# Tuning a minibinder against methylglyoxal synthase

The target, methylglyoxal synthase from a Chloroflexota bacterium: MDAMESPKPLRIALISHDPQKQAMREWAVWNRGLLSRARICATGHTGKIVAEATGLEVRLLLPGPMGGDAQIAAMIAHKELDLVVFFWDPLGTQPHAADVRSLIRLAVLHDVAIACNRRTADLLVTSTMLGETGGVPASPIA

The starting minibinder, 66 residues in three helices: SAEFIYYMLKFFYDNAESYGGLEGLIEFLKEQLEEIKGKEEYAENRKYLEAVIILLEIIAEMEREQ

Backbone model:
Amino acid sequence: MDAMESPKPLRIALISHDPQKQAMREWAVWNRGLLSRARICATGHTGKIVAEATGLEVRLLLPGPMGGDAQIAAMIAHKELDLVVFFWDPLGTQPHAADVRSLIRLAVLHDVAIACNRRTADLLVTSTMLGETGGVPASPIA
Amino acid sequence: SAEFIYYMLKFFYDNAESYGGLEGLIEFLKEQLEEIKGKEEYAENRKYLEAVIILLEIIAEMEREQ
Repeated sequence: MDAMESPKPLRIALISHDPQKQAMREWAVWNRGLLSRARICATGHTGKIVAEATGLEVRLLLPGPMGGDAQIAAMIAHKELDLVVFFWDPLGTQPHAADVRSLIRLAVLHDVAIACNRRTADLLVTSTMLGETGGVPASPIA
Repeated sequence: SAEFIYYMLKFFYDNAESYGGLEGLIEFLKEQLEEIKGKEEYAENRKYLEAVIILLEIIAEMEREQ
């Protein structure tokens, strides 16, 4: 155990389709206190909206269609994320947006927590960020 | 790192149809690269996109030779 003796901040990636950006903004503002203890990255447009609305430090990835989605996919595969909050649009498609299926499949494959709606995101952030479990434990695989 | 670039490349390549094929994807990414050129907030991440574009161009050339 090296510099890991102190609790590490939760590593959260934020991504949203355009119709969901207001929901993401509202979710981030509602949870600002808890998110202030996390290490946050986001696709460029989502990240700018969240940073502006909350005043929190947000590491900007590329805008989603310009590679931000690909960056999140790579972070999932590299085990660099504890939680992905991905508010995708169930009623339409973006012409150059990452395949929603691809990001969800990667999260499943690499056992990374993913929330695709506000209720799930609230539950995950409240439970893990309040310290009731001491972090996001990984279930052992037998 | 090279592994990070590999996963970005794979993500784009597997979704190339959404951009009108591999060459459409390359053209789109080059146009977007110009849009973010000079924006400090993307300077570090731009390097990954540049590397991915180069690799996609190599793949496109190999496919045209078939």

The target site included a loop from Leu60 to Gly67, a helix from Asp69 to His78, and neighbouring stretches around Lys48 and from His96 to Leu106. Every structure and binding outcome here came from computation, with nothing measured experimentally.

Each variant was built on and compared with the reference, the best design up to that point. All substitutions were in the binder.

## The first helix and the loop before the third

The starting design had no reliable placement on the target, and thus no assignable contacts. F4Y added a hydroxyl in helix 1, while Y42R put a positive charge in the loop before helix 3. The pair was predicted to bind worse. Its placement was also uncertain, leaving no structural explanation.

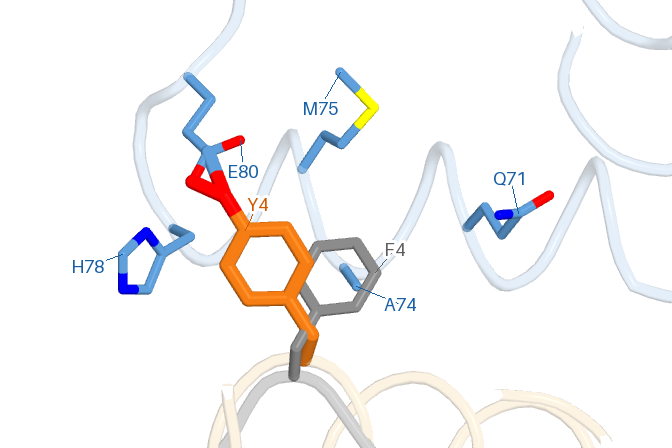
F4Y near target Ala74, Met75 and His78, with the old side chain gray, the new one orange and target residues blue. Here and below, any dashes link polar atoms that lie close in one sampled model; the text counts only contacts that most of the models share.

E41R reversed a charge in that loop, and N45Y placed an aromatic ring in helix 3. The result was a predicted loss, again without a dependable model to interpret.

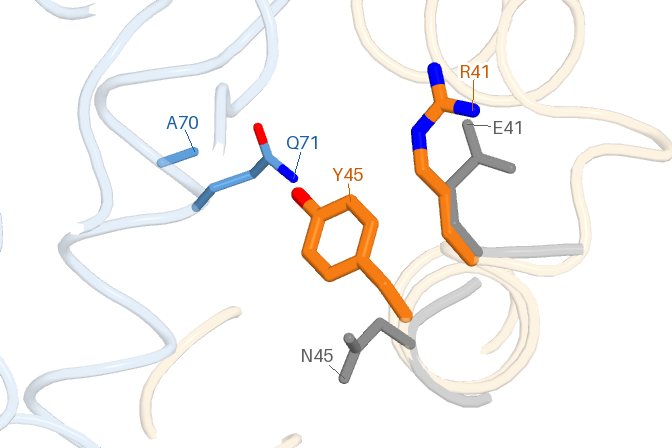
N45Y and E41R near target Ala70 and Gln71, with the old binder overlaid on the new pose.

F4K and F11Y made two helix 1 phenylalanines more polar. Predicted binding was essentially unchanged. With neither design convincingly docked, this said little about what those positions tolerate.

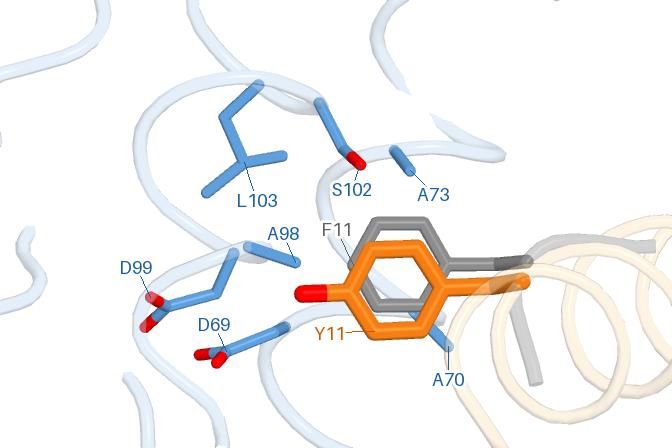
F11Y near target Asp69, Ala70, Ala73 and Leu103.

Y7D exchanged a ring in helix 1 for a short acid, and R46V replaced a long, charged side chain in helix 3 with a small hydrophobic one. This brought a large predicted gain and a well-defined complex, which became the reference. Asp7 lay against target Ala74 and hydrogen-bonded to target His78, whereas Val46 only grazed target Leu62. A carboxylate is a good partner for histidine, but the two substitutions' contributions could not be separated.

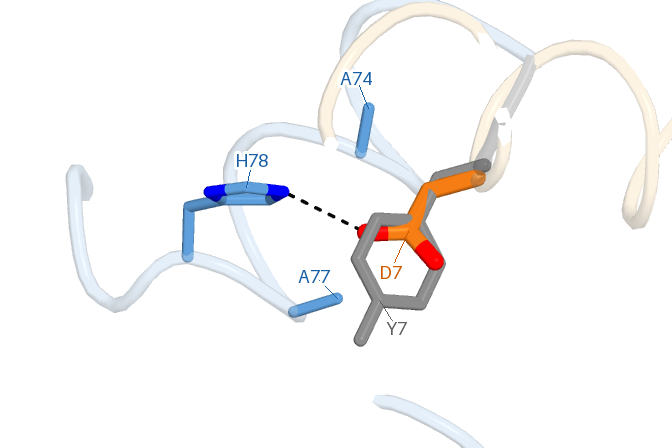
Y7D beside target Ala74, Ala77 and His78.

## Aromatic side chains facing the target

In this reference, binder Phe12 rested on target Gly67 and Ala70, and binder Tyr19 hydrogen-bonded to the backbone of target Pro65. With F12R and Y19D, the design was predicted to bind far worse and could no longer be placed reliably. Arginine probably suited the small nonpolar patch poorly, and aspartate lacks tyrosine's reach and hydrogen-bond donor.

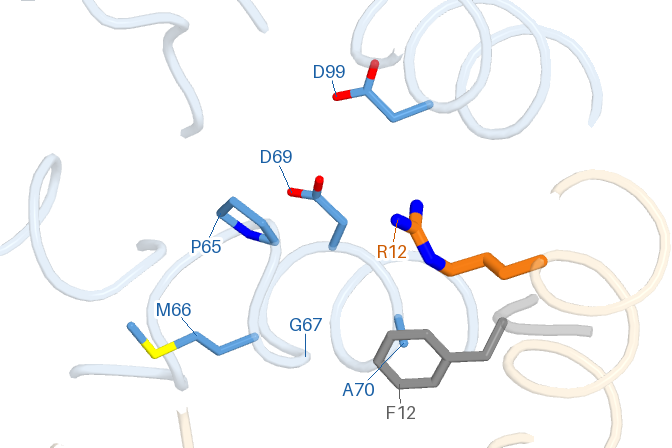
F12R near target Gly67 and Ala70, with the variant overlaid on the earlier pose.

L29D and Y42N replaced the binder's helix 2 leucine, which touched target Met66, and its loop tyrosine, which covered target Gly44, Leu61, Leu62 and Pro63. A predicted loss followed. Asp29 had no persistent target contact, Asn42 just brushed target Leu60, and binder Glu41 stopped packing on that leucine. Small polar groups apparently could not replace the hydrophobic coverage.

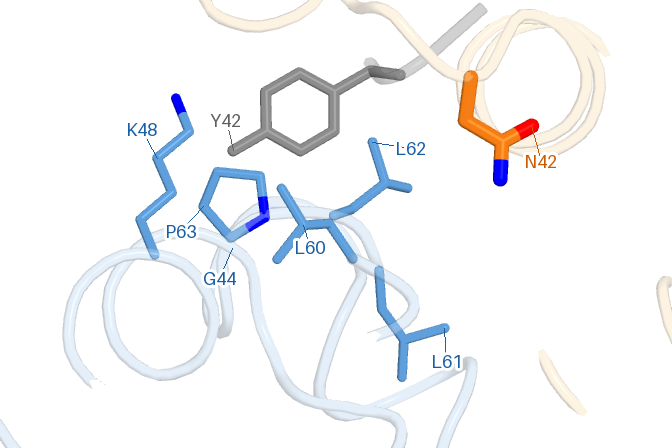
Y42N beside target Gly44 and Leu60 through Pro63.

F12N, on its own, put an amide where the binder's ring met target Gly67 and Ala70. The predicted loss was large, and the docking became uncertain. This suggested that position 12 needs nonpolar bulk, since an amide would shed water there with little in return.

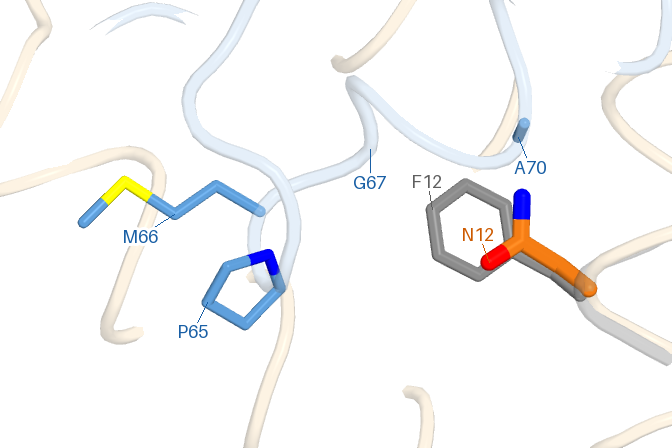
F12N near target Met66, Gly67 and Ala70.

F4L shrank the binder side chain lying on target Ala74 and Met75, while D7E lengthened the acid bonded to target His78. Although chemically conservative, the pair was predicted to bind much worse. No trustworthy complex remained, so reduced packing and a misplaced carboxylate were both possible causes.

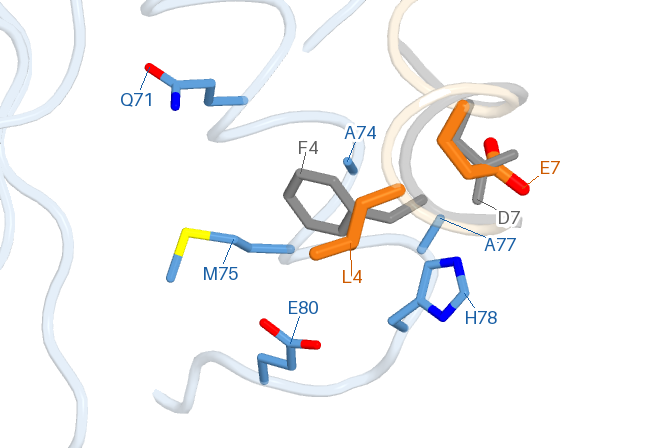
F4L and D7E near target Ala74, Met75 and His78.

F4Y was then combined with F11K. Binder Phe4 touched target Ala74 and Met75, and binder Phe11 sat among target Asp69, Ala70, Ala73, Asp99, Ser102 and Leu103. The variant showed a large predicted loss and had no settled placement. Despite the nearby acids, lysine may have been unable to fill the space as a ring did, though the added hydroxyl at position 4 could also have mattered.

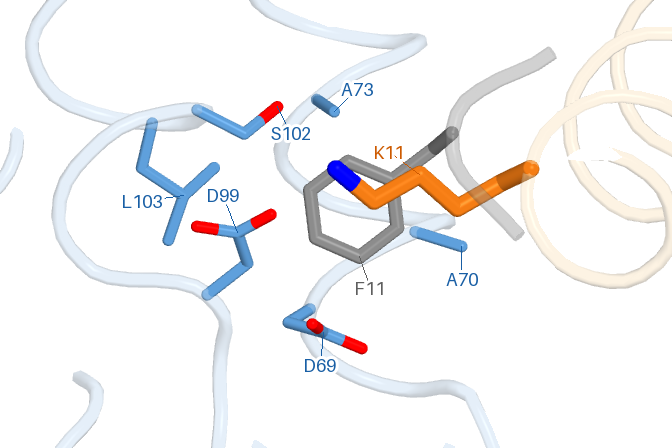
F11K among target Asp69, Ala70, Ala73, Asp99, Ser102 and Leu103.

## Around target Met66 and the adjoining helices

Q32A trimmed a helix 2 glutamine that lay against target Met66. This single substitution was predicted to bind far better and was carried forward. Ala32 still touched the methionine, and binder Phe28 now joined it. The smaller, nonpolar side chain probably let Met66 settle more snugly against the helix, and alanine also favors helical structure.

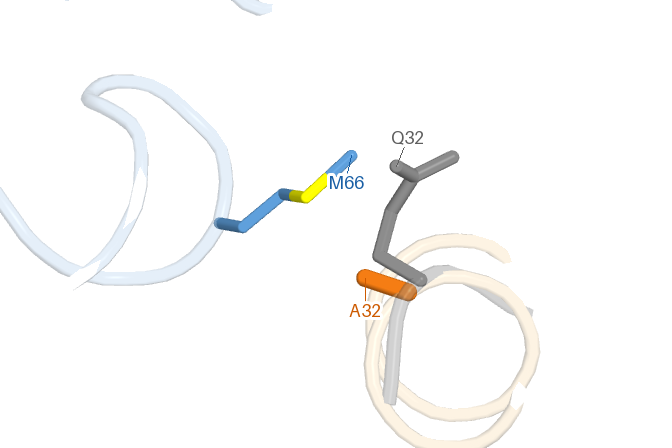
Q32A beside target Met66.

F4L was next paired with E44Y. Binder Phe4 now contacted target Gln71, Ala74 and Met75, while binder Glu44 in helix 3 only skimmed target Arg59. Together they gave a large predicted loss. Leu4 retained only Ala74, Tyr44 found no lasting partner, and binder Leu29 left target Met66. New contacts from binder Glu3 to target His78 and binder Phe11 to target Ala98 evidently did not compensate. Leucine may cover too little surface here, although it was never tested alone.

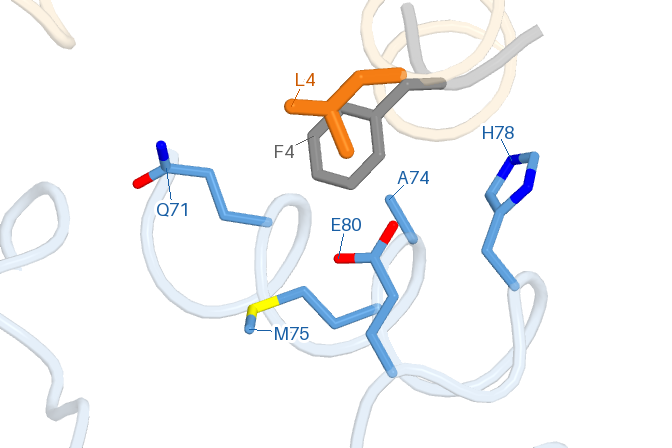
F4L near target Gln71, Ala74 and Met75.

F11M and F12A removed adjacent binder rings, the first lodged among target Asp69, Ala70, Ala73, Ser102 and Leu103, the second on target Gly67 and Ala70. The design was predicted to bind far worse, with no credible docking. Both replacements were nonpolar, so size and shape probably mattered as well.

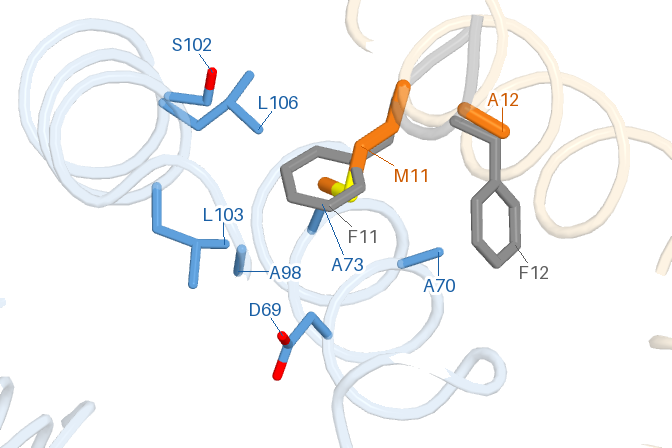
F11M and F12A near target Ala70, Ala73 and Leu103, with the variant overlaid on the earlier pose.

## Polar contacts along the rim

Binder Asn15 in helix 1 hydrogen-bonded to target Ser102. N15H, which enlarged it to a ring, produced a predicted loss. His15 kept that bond, packed against target Ala98 and bonded to its backbone, but binder Phe11 lost touch with Ser102. The histidine may have crowded its neighbour. Extra hydrogen bonds do not necessarily improve an interface.

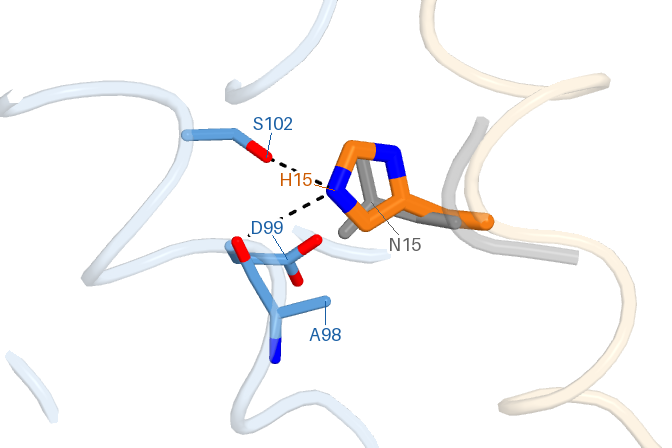
N15H beside target Ala98, Asp99 and Ser102.

E41D shortened the binder's loop glutamate, which lay against target Lys48 and Leu60 and formed a salt bridge with the lysine. Predicted binding held about level, and the reference stayed. Asp41 preserved all these interactions, plausibly because the flexible lysine could reach either acid.

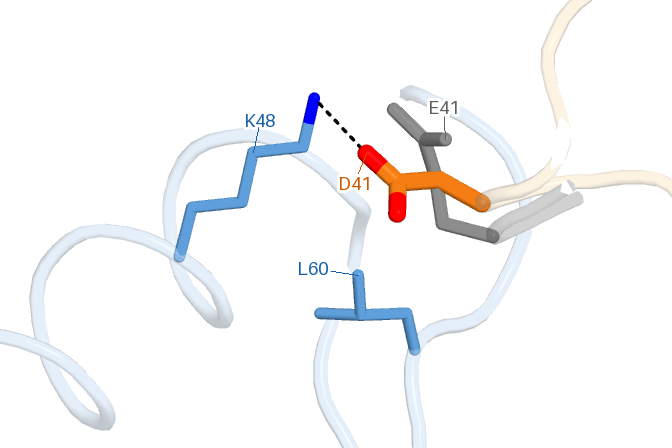
E41D beside target Lys48 and Leu60.

E35Q and E41Q neutralized two binder acids, one at the fringe of target Met66 and the other paired with target Lys48. This variant was predicted to bind worse. Gln35 still grazed Met66, but Gln41 lost the salt bridge and scarcely reached target Leu60, and binder Leu29 slipped off Met66. Set beside E41D, this suggested that charge mattered more than length at position 41, although E35Q may have contributed.

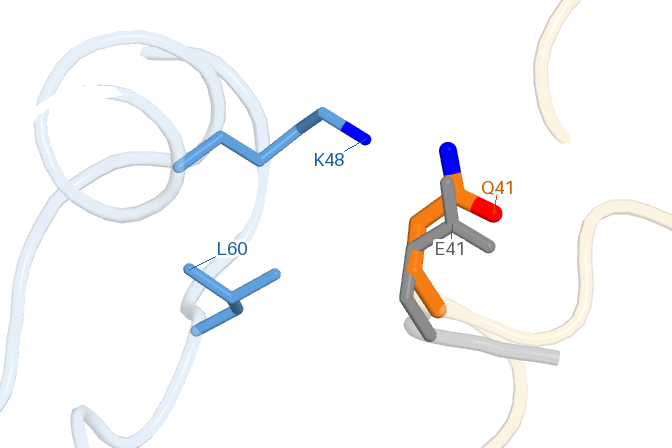
E41Q near target Lys48 and Leu60.

## Nonpolar packing along the target loop

S1I changed the binder's first residue, which had no regular target contact, and L29F enlarged the leucine against target Met66. The predicted loss was large, and the binder's position became uncertain. A rigid ring may have overfilled the space beside the methionine, but an effect of Ile1 could not be excluded.

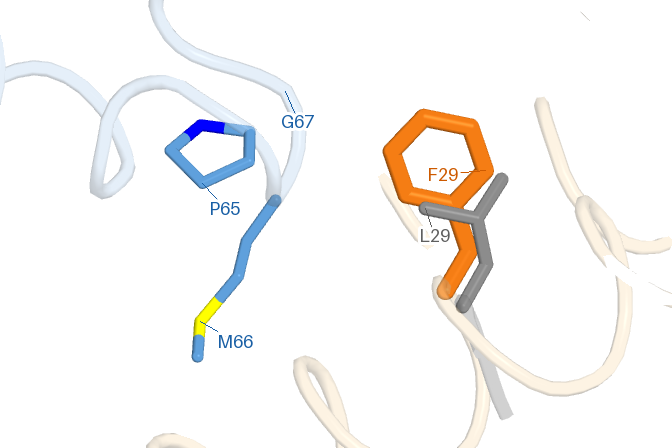
L29F near target Pro65, Met66 and Gly67, with the variant overlaid on the earlier pose.

F12L replaced the binder ring on target Gly67 and Ala70, and I59V shortened a helix 3 residue with no consistent target contact. They yielded a predicted gain and entered the reference. Leu12 touched only Ala70, and Val59 remained uninvolved, so contacts alone did not explain the improvement. Position 12 evidently did not require a ring. Leucine kept nonpolar bulk that arginine, asparagine and alanine had not supplied.

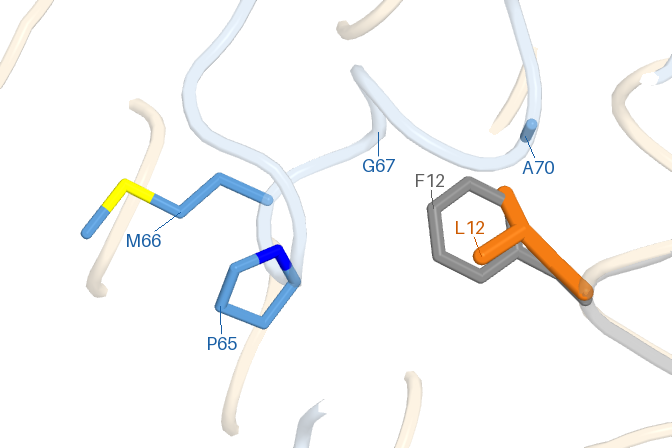
F12L near target Gly67 and Ala70.

M8T and Y42T put threonines in place of the binder's helix 1 methionine, on target Ala70 and Gln71, and its tyrosine, on target Gly44 and Leu61 through Pro63. The pair was predicted to bind much worse. Thr8 reached only Ala70, and Thr42 had no stable contact. Binder Glu41 lost its packing and salt bridge with target Lys48, while binder Tyr48 picked up target Gln71 and binder Phe4 left it. Glu41 had also suffered in the variant containing Y42N, hinting that Tyr42 helps seat the whole loop.

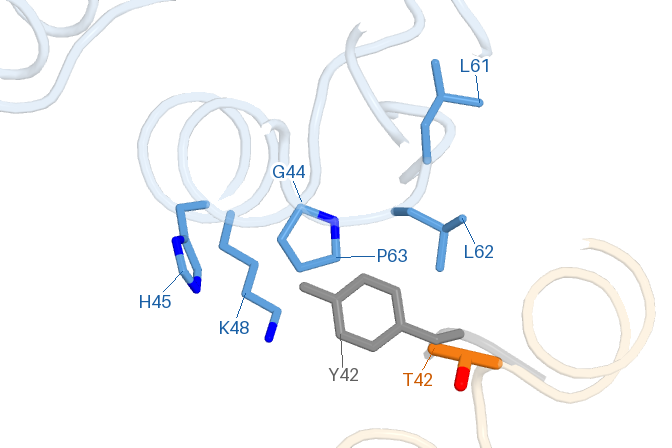
Y42T near target Gly44, Lys48 and Leu61 through Pro63.

L9A shrank a helix 1 residue without a persistent target contact, and I36L reshaped a helix 2 side chain that lightly touched target Leu62 and Met66. This variant was predicted to bind better and became the reference. Leu36 packed against target Pro63 and Met66, Ala9 still made no steady contact, and binder Phe4 let go of target Gln71. Leucine's branching farther from the backbone may have improved the fit, though L9A could have acted through the binder's fold.

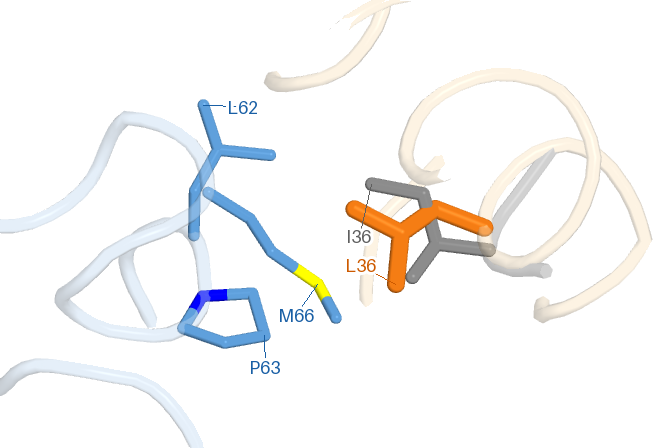
I36L beside target Leu62, Pro63 and Met66.

## What the target wants from a binder

The best design carried Y7D, L9A, F12L, Q32A, I36L, R46V and I59V. It had a well-defined modelled interface and was predicted to bind far better than the starting design.

Its sequence: SAEFIYDMAKFLYDNAESYGGLEGLIEFLKEALEELKGKEEYAENVKYLEAVIILLEIVAEMEREQ

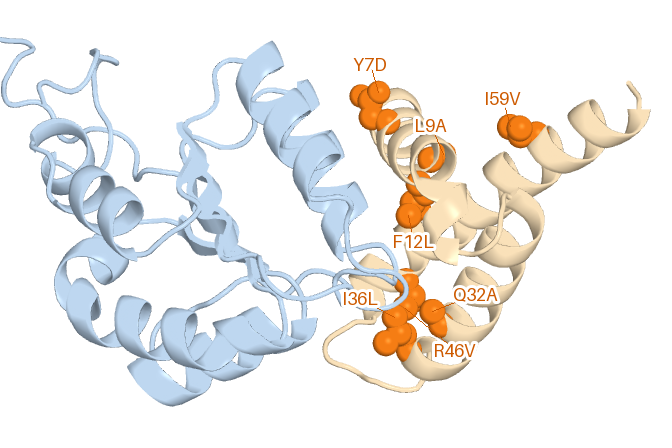
The final complex, with the target pale blue, the binder pale orange and side chains that differ from the start as orange spheres.

The predictions favored a nonpolar binder face spanning the target's helices and loop. On helix 1, that meant Phe4 against target Ala74, Met75 and His78, Met8 and Leu12 over target Ala70, and Phe11 between target Ala70, Ala73, Leu103 and Leu106. On helix 2, Phe28, Leu29, a small Ala32 and Leu36 gathered around target Met66. Binder Tyr42 covered target Gly44 and Leu61 through Pro63.

Among polar contacts, the models favored a short acid at binder position 7 for target His78, either acid at 41 for target Lys48, and asparagine over histidine at 15 for target Ser102. Binder Tyr19 and Asn45 hydrogen-bonded to the target backbone at Pro65 and Leu60, respectively, with Asn45 also bonding to target Gln71.

The predictions argued against polar or tiny residues at binder position 12, removing the rings at 4, 11, 19 or 42, placing an acid or ring at 29, and neutralizing 41. Most of these warnings came from paired substitutions, so the clearest evidence at single positions concerned nonpolar bulk at 12, asparagine at 15 and a small side chain at 32.